The target is the anti-sigma factor antagonist from Actinoplanes.

Target sequence: MIGVRNDVAVVTPSHDLDAAASELLREALADAVRDHRHVIVDMHAAPTIDSAGLSLLVRAYNDAKARGGTLSLAAPSRYVVTVLHTMKLHQIFAVYPDVDAALLVRQLETETSASAGPIQ

Starting minibinder: MSEGERQARLRKLRADLRGWQDLEDLYQEMLRTGLSGFSPETIRGSIANVRIHIAATRAQIAALE

The predicted pose of the binder on its target:
Amino acid sequence: MIGVRNDVAVVTPSHDLDAAASELLREALADAVRDHRHVIVDMHAAPTIDSAGLSLLVRAYNDAKARGGTLSLAAPSRYVVTVLHTMKLHQIFAVYPDVDAALLVRQLETETSASAGPIQ
Amino acid sequence: MSEGERQARLRKLRADLRGWQDLEDLYQEMLRTGLSGFSPETIRGSIANVRIHIAATRAQIAALE
Repeated sequence: MIGVRNDVAVVTPSHDLDAAASELLREALADAVRDHRHVIVDMHAAPTIDSAGLSLLVRAYNDAKARGGTLSLAAPSRYVVTVLHTMKLHQIFAVYPDVDAALLVRQLETETSASAGPIQ
Repeated sequence: MSEGERQARLRKLRADLRGWQDLEDLYQEMLRTGLSGFSPETIRGSIANVRIHIAATRAQIAALE
């Protein structure tokens, strides 16, 4: 499911991020990364992840990075965080305790950039 | 183990294998482009780890075929 808040796409897997869930989410996540500079994946309902889920997230990260955007994770379980660390992915994804925290950081960064940006 | 259970396990393992193979391809892309900010050494370590998973998954498939 994709929601948009403050021009940030929030993609929320409804189940563990396994092969079936990843296939269902693939187009939606690709579209979110294409259409929005900043994407948050809300992991609150996906306490586990397998190789298909990992590849989905890394692909979305690479696509976002290539477009000058971001992809971050909200509310990953302790297990998901452990998997990311084991796979040396823990430094790629900015991780937040929940979506609201991630949105606040995005909003503050946007306001800071807008203040600094218009002076030629 | 029933034939239905064996086929279900094989389907899961083949999906796992595809996921690990995709992940290796994505790490190789990160290495080629330099966009990740990680050193090539770090990315190569990640590739080596994924290759261990690929080999293990292939062995599990072979054991059930």

All structures and binding outcomes here come from prediction rather than experiment.

## Design 1: L23G

L23, in the binder's first helix, rests against target L54 and V58. Replacing it with glycine is predicted to diminish binding sharply. The variant cannot be placed reliably on the target, probably because glycine removes the hydrophobic contact and also loosens the helix.

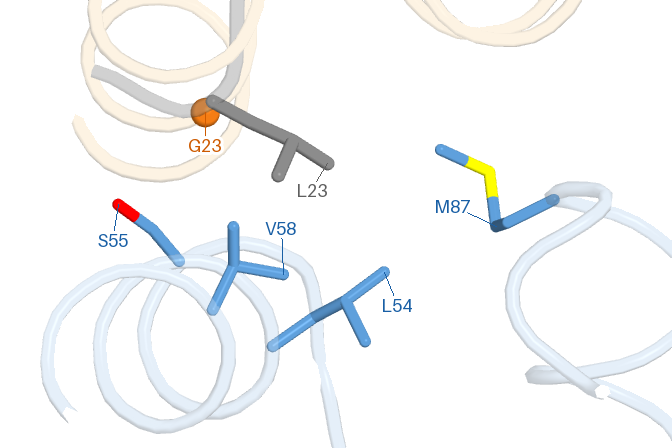
L23G beside target L54, S55, V58 and M87, with the old side chain in gray, the new residue in orange and target residues in blue. Throughout, dashed lines are the polar contacts of just the one model drawn; the discussion ignores those that don't recur across predictions.

## Design 2: L26R

Arginine replaces first-helix L26, which lies against target S55, V58 and R59. Predicted binding is far weaker than for the starting design. No dependable pose emerges, and a likely cause is the positive charge introduced beside target R59.

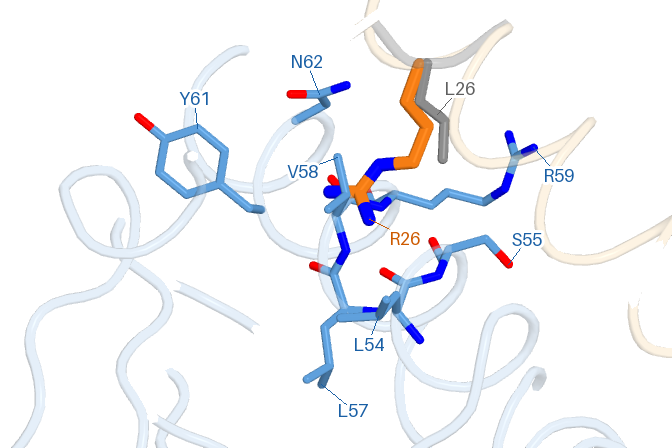
L26R overlaid on the earlier pose, near target S55, V58, R59 and N62.

## Design 3: W20Y

W20 in the first helix covers target S51, L54 and M87. With tyrosine there, the modelled interface deteriorates badly. The binder's placement becomes uncertain, which suggests that the smaller ring and its hydroxyl cannot stand in for tryptophan's broad surface.

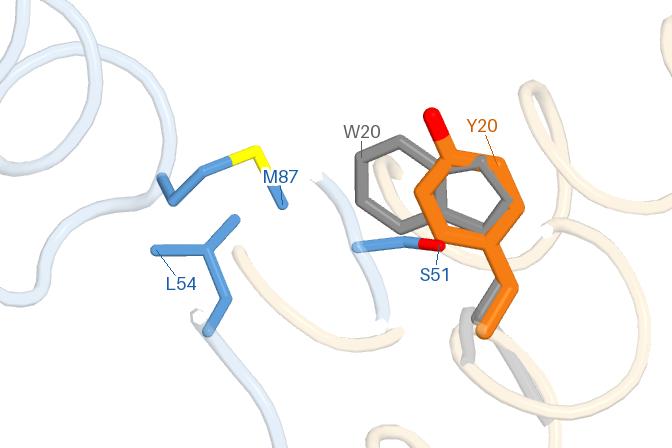
W20Y overlaid on the earlier pose, with target S51, L54 and M87.

## Design 4: Q7E

Q7, early in the first helix, has no consistent contact with the target. Substituting glutamate leaves predicted binding essentially unchanged, and the starting design remains the current lead. E7 finds no steady partner either, so its charge is presumably too remote to matter.

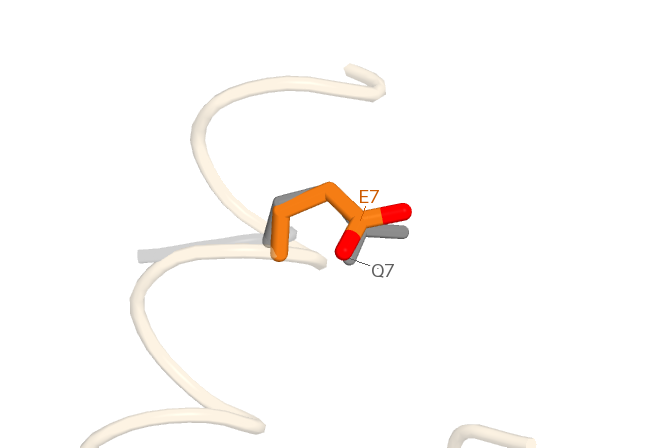
Q7E, with no target residue near enough to be drawn.

## Design 5: G19S

Serine adds a small polar side chain at first-helix G19, which only grazes target S51, A52 and S55. The substitution is computed to be unfavorable. No clear binding mode remains, perhaps because the helix passes too close to the target here to fit a side chain.

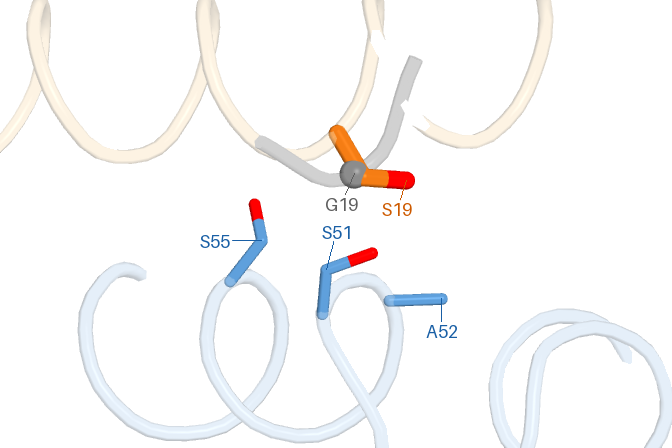
G19S next to target S51, A52 and S55.

## Design 6: L23H

Histidine puts a polar ring where binder L23 meets target L54 and V58. Predicted binding is much weaker. The pose is unreliable, and the ring plausibly suits these aliphatic neighbours in neither shape nor polarity.

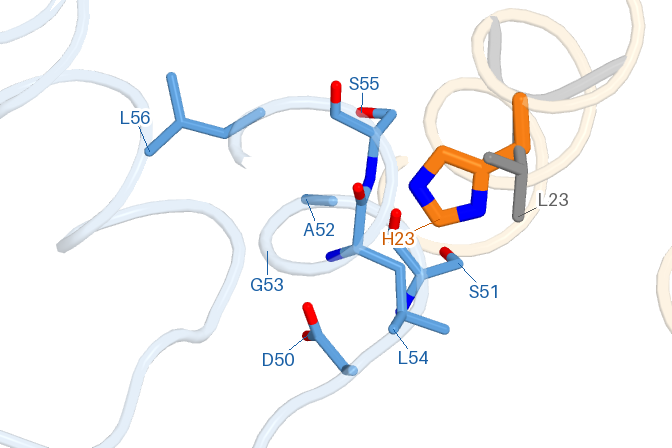
L23H superimposed on the earlier pose, along target residues D50 to L56.

## Design 7: L23K

The same binder leucine, in contact with target L54 and V58, becomes lysine. The modelled interface deteriorates severely, leaving no trustworthy pose. Burying a charge is probably costly, and together with glycine and histidine this result points to a need for nonpolar bulk at position 23.

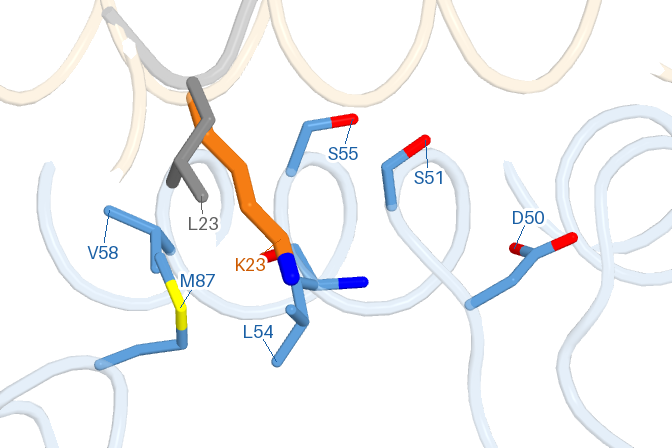
L23K superimposed on the earlier pose, near target L54, S55, V58 and M87.

## Design 8: L26I

Binder L26, which sits against target S55, V58 and R59, is exchanged for its isomer isoleucine. This is predicted to boost binding greatly, and the design becomes the current lead.

I26 touches the same target residues. Elsewhere, binder F38 gains contact with target Y61, while binder L23 leaves target L54 and binder Y27 loses its hydrogen bond to the backbone of target M87. Branching closer to the backbone may seat the helix better, but the contacts do not explain so large a gain.

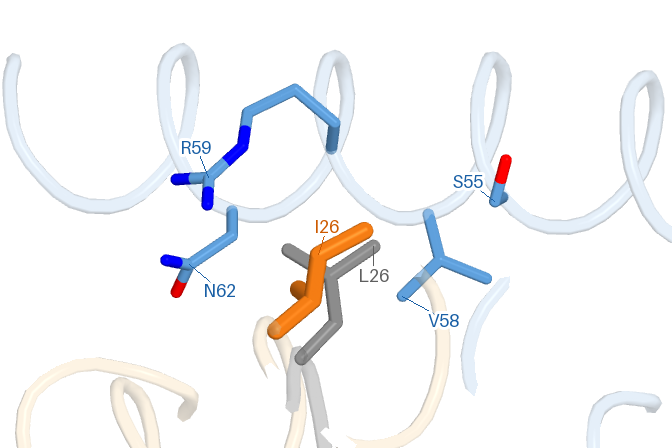
L26I with target S55, V58, R59 and N62.

## Design 9: I26D

Aspartate replaces the binder's new I26, facing target S55, V58 and R59. Predicted binding is weaker than for the current lead, so isoleucine stays.

D26 keeps contact with target V58 and R59, forms a salt bridge with R59, and hydrogen-bonds to target S55 and, through the backbone, N62. The contact shifts that accompanied L26I reverse, and binder M30 moves from target N62 to I92. The new polar bonds may not repay the cost of stripping water from a carboxylate.

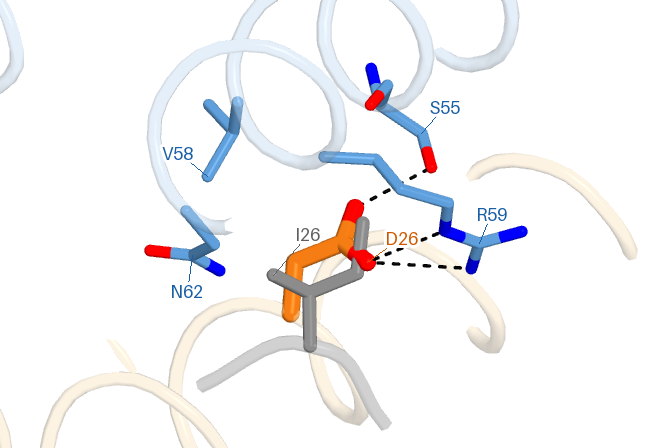
I26D with target S55, V58, R59 and N62.

## Design 10: E29K

First-helix E29 hydrogen-bonds to target N62 and lies near the like-charged target D63. Reversing its charge with lysine is computed to be strongly unfavorable. The binder has no well-defined pose. Losing the hydrogen bond, or bringing a positive charge near target R59, may outweigh any relief of repulsion.

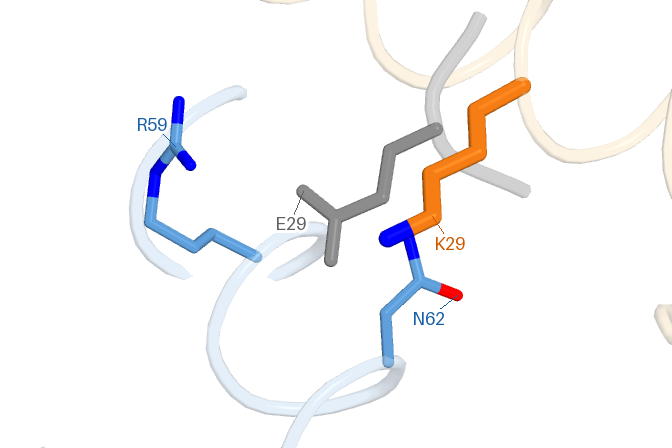
E29K near target R59 and N62.

## Design 11: D22Y

D22 in the first helix makes only glancing contact with target S55. Tyrosine here is predicted to diminish binding substantially. Y22 does settle against target S55, so the contacts leave the loss unexplained, though removing a negative charge near target R59 could contribute.

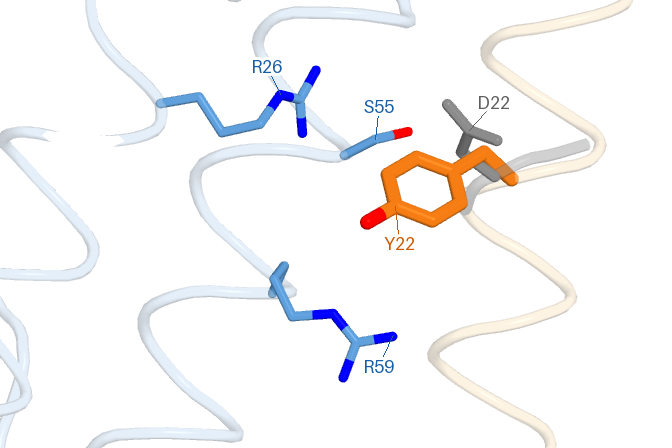
D22Y with target R26, S55 and R59.

## Design 12: S36A

Alanine removes the hydroxyl of S36, a binder loop residue with a backbone hydrogen bond to target Y61. Predicted binding is weaker. The backbone bond survives, so the cause is not evident from the contacts. Serine may help the loop hold its shape.

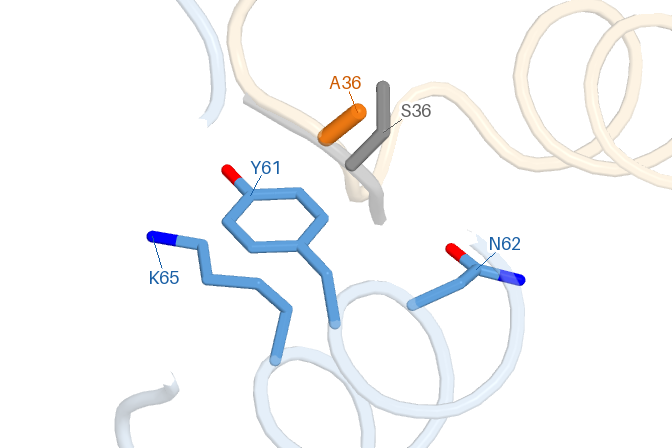
S36A beside target Y61, N62 and K65.

## Design 13: E29Y

Binder E29, bonded to target N62 and close to target D63, becomes tyrosine. The modelled interface deteriorates markedly, and no reliable placement is found. The bulky ring probably forfeits the hydrogen bond and may crowd this spot.

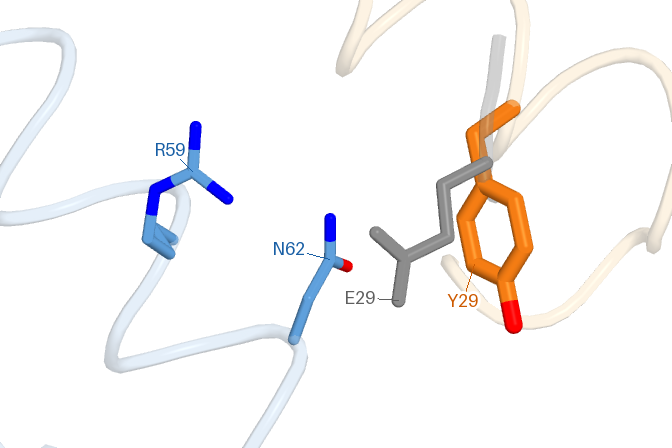
E29Y near target R59 and N62.

## Design 14: S46L

S46, in the binder's second helix, just brushes target K88. With leucine in its place, predicted binding is stronger, and L26I+S46L becomes the current lead.

L46 lies against target K88 and I92. Binder Y27 also gains contact with target V58, and binder V50 with target M87. The longer nonpolar side chain likely fills space that serine leaves open, using the hydrocarbon stem of the lysine as a packing surface.

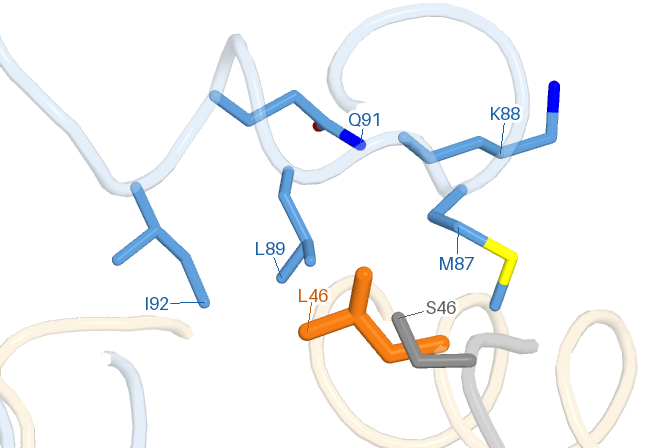
S46L among target M87, K88, L89, Q91 and I92.

## Design 15: H53F

Phenylalanine replaces second-helix H53, which leans on target M87. The substitution is computed to be about neutral and is not kept. F53 touches target T86 as well as M87, but either ring seems to cover the methionine adequately.

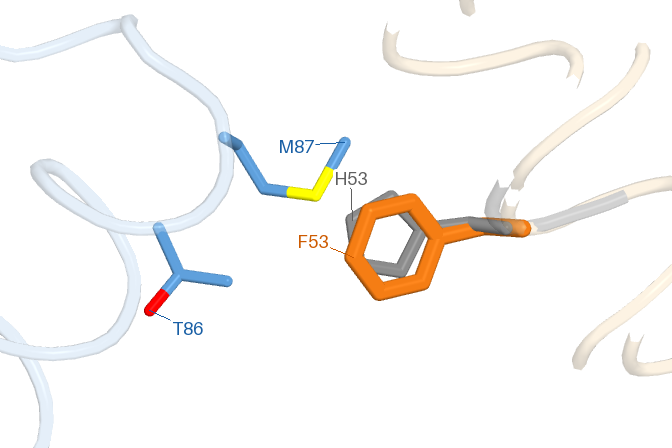
H53F with target T86 and M87.

## Design 16: E29L

In the current lead, binder E29 only skims target N62. Changing it to leucine makes no appreciable difference to predicted binding, and glutamate is retained. L29 touches target N62 just as lightly. With the hydrogen bond already absent, there may be little to lose. Lysine and tyrosine were tested in a design that had this bond, so the contrast could reflect the background as well as the side chain.

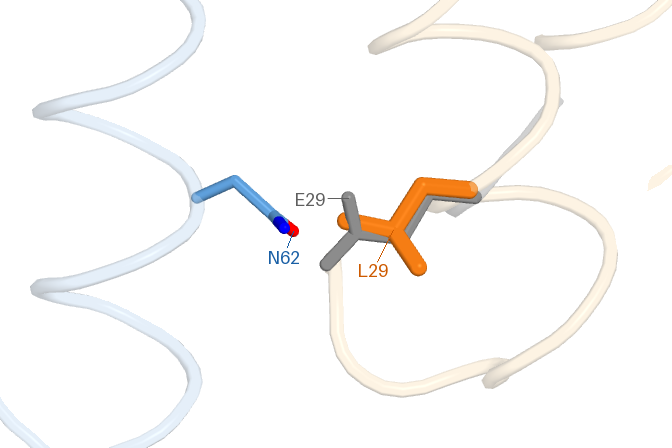
E29L beside target N62.

## Design 17: F38D

Aspartate replaces F38, a binder loop residue resting on target Y61, Q91 and I92. The modelled interface improves, making this design the current lead.

D38 hydrogen-bonds to target Y61 while staying in contact with it and target I92. Binder L23 regains target L54, binder M30 reaches target Y61, and binder T42 meets target Q91, although binder S36 loses its backbone bond to target Y61. A short hydrogen-bond acceptor plausibly suits the tyrosine hydroxyl and lets both helices settle closer.

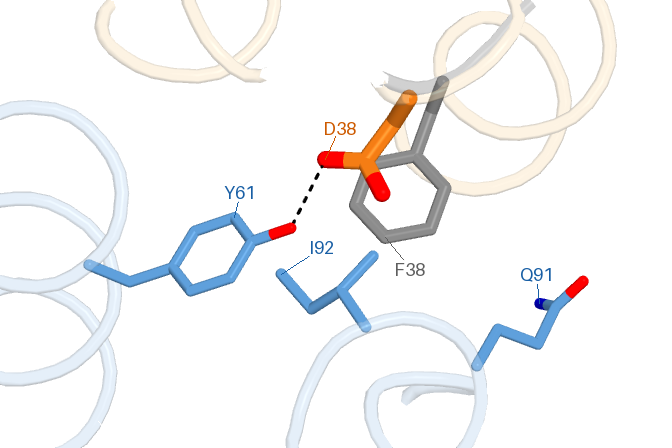
F38D with target Y61, Q91 and I92.

## What the predictions favor

The best design overall is L26I+F38D+S46L, with a confidently modelled interface and far stronger predicted binding than the start.

Final sequence: MSEGERQARLRKLRADLRGWQDLEDIYQEMLRTGLSGDSPETIRGLIANVRIHIAATRAQIAALE

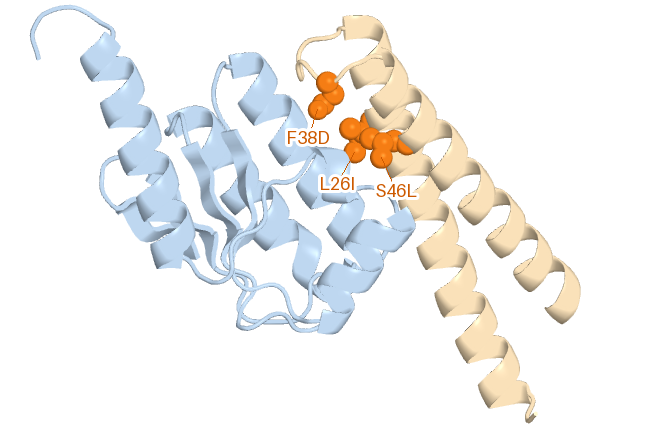
The final complex, with the target in pale blue, the binder in pale orange and the side chains of L26I+F38D+S46L as orange spheres.

The predictions favor a hydrophobic face on the binder's first helix, where W20, L23, I26 and Y27 cover the target surface around L54, V58, M87 and L89. Position 20 prefers tryptophan to tyrosine, position 23 calls for aliphatic bulk, and position 26 does best with isoleucine, even when compared with an aspartate that forms a salt bridge. Further along, binder M30 meets target Y61 and N62, and binder L35 meets target A66.

In the loop, the models favor serine at 36 and, at 38, an aspartate that can hydrogen-bond to target Y61. On the second helix they favor leucine at 46 against target K88. Binder N49 bonds to the backbone of target T86 and joins binder V50 and H53 around target M87, with either histidine or phenylalanine serving at 53.

The computed results argue against glycine or polar side chains at binder position 23, charge at 26, serine in place of G19, tyrosine at 22, and lysine or tyrosine at 29, at least where E29 bonds to target N62.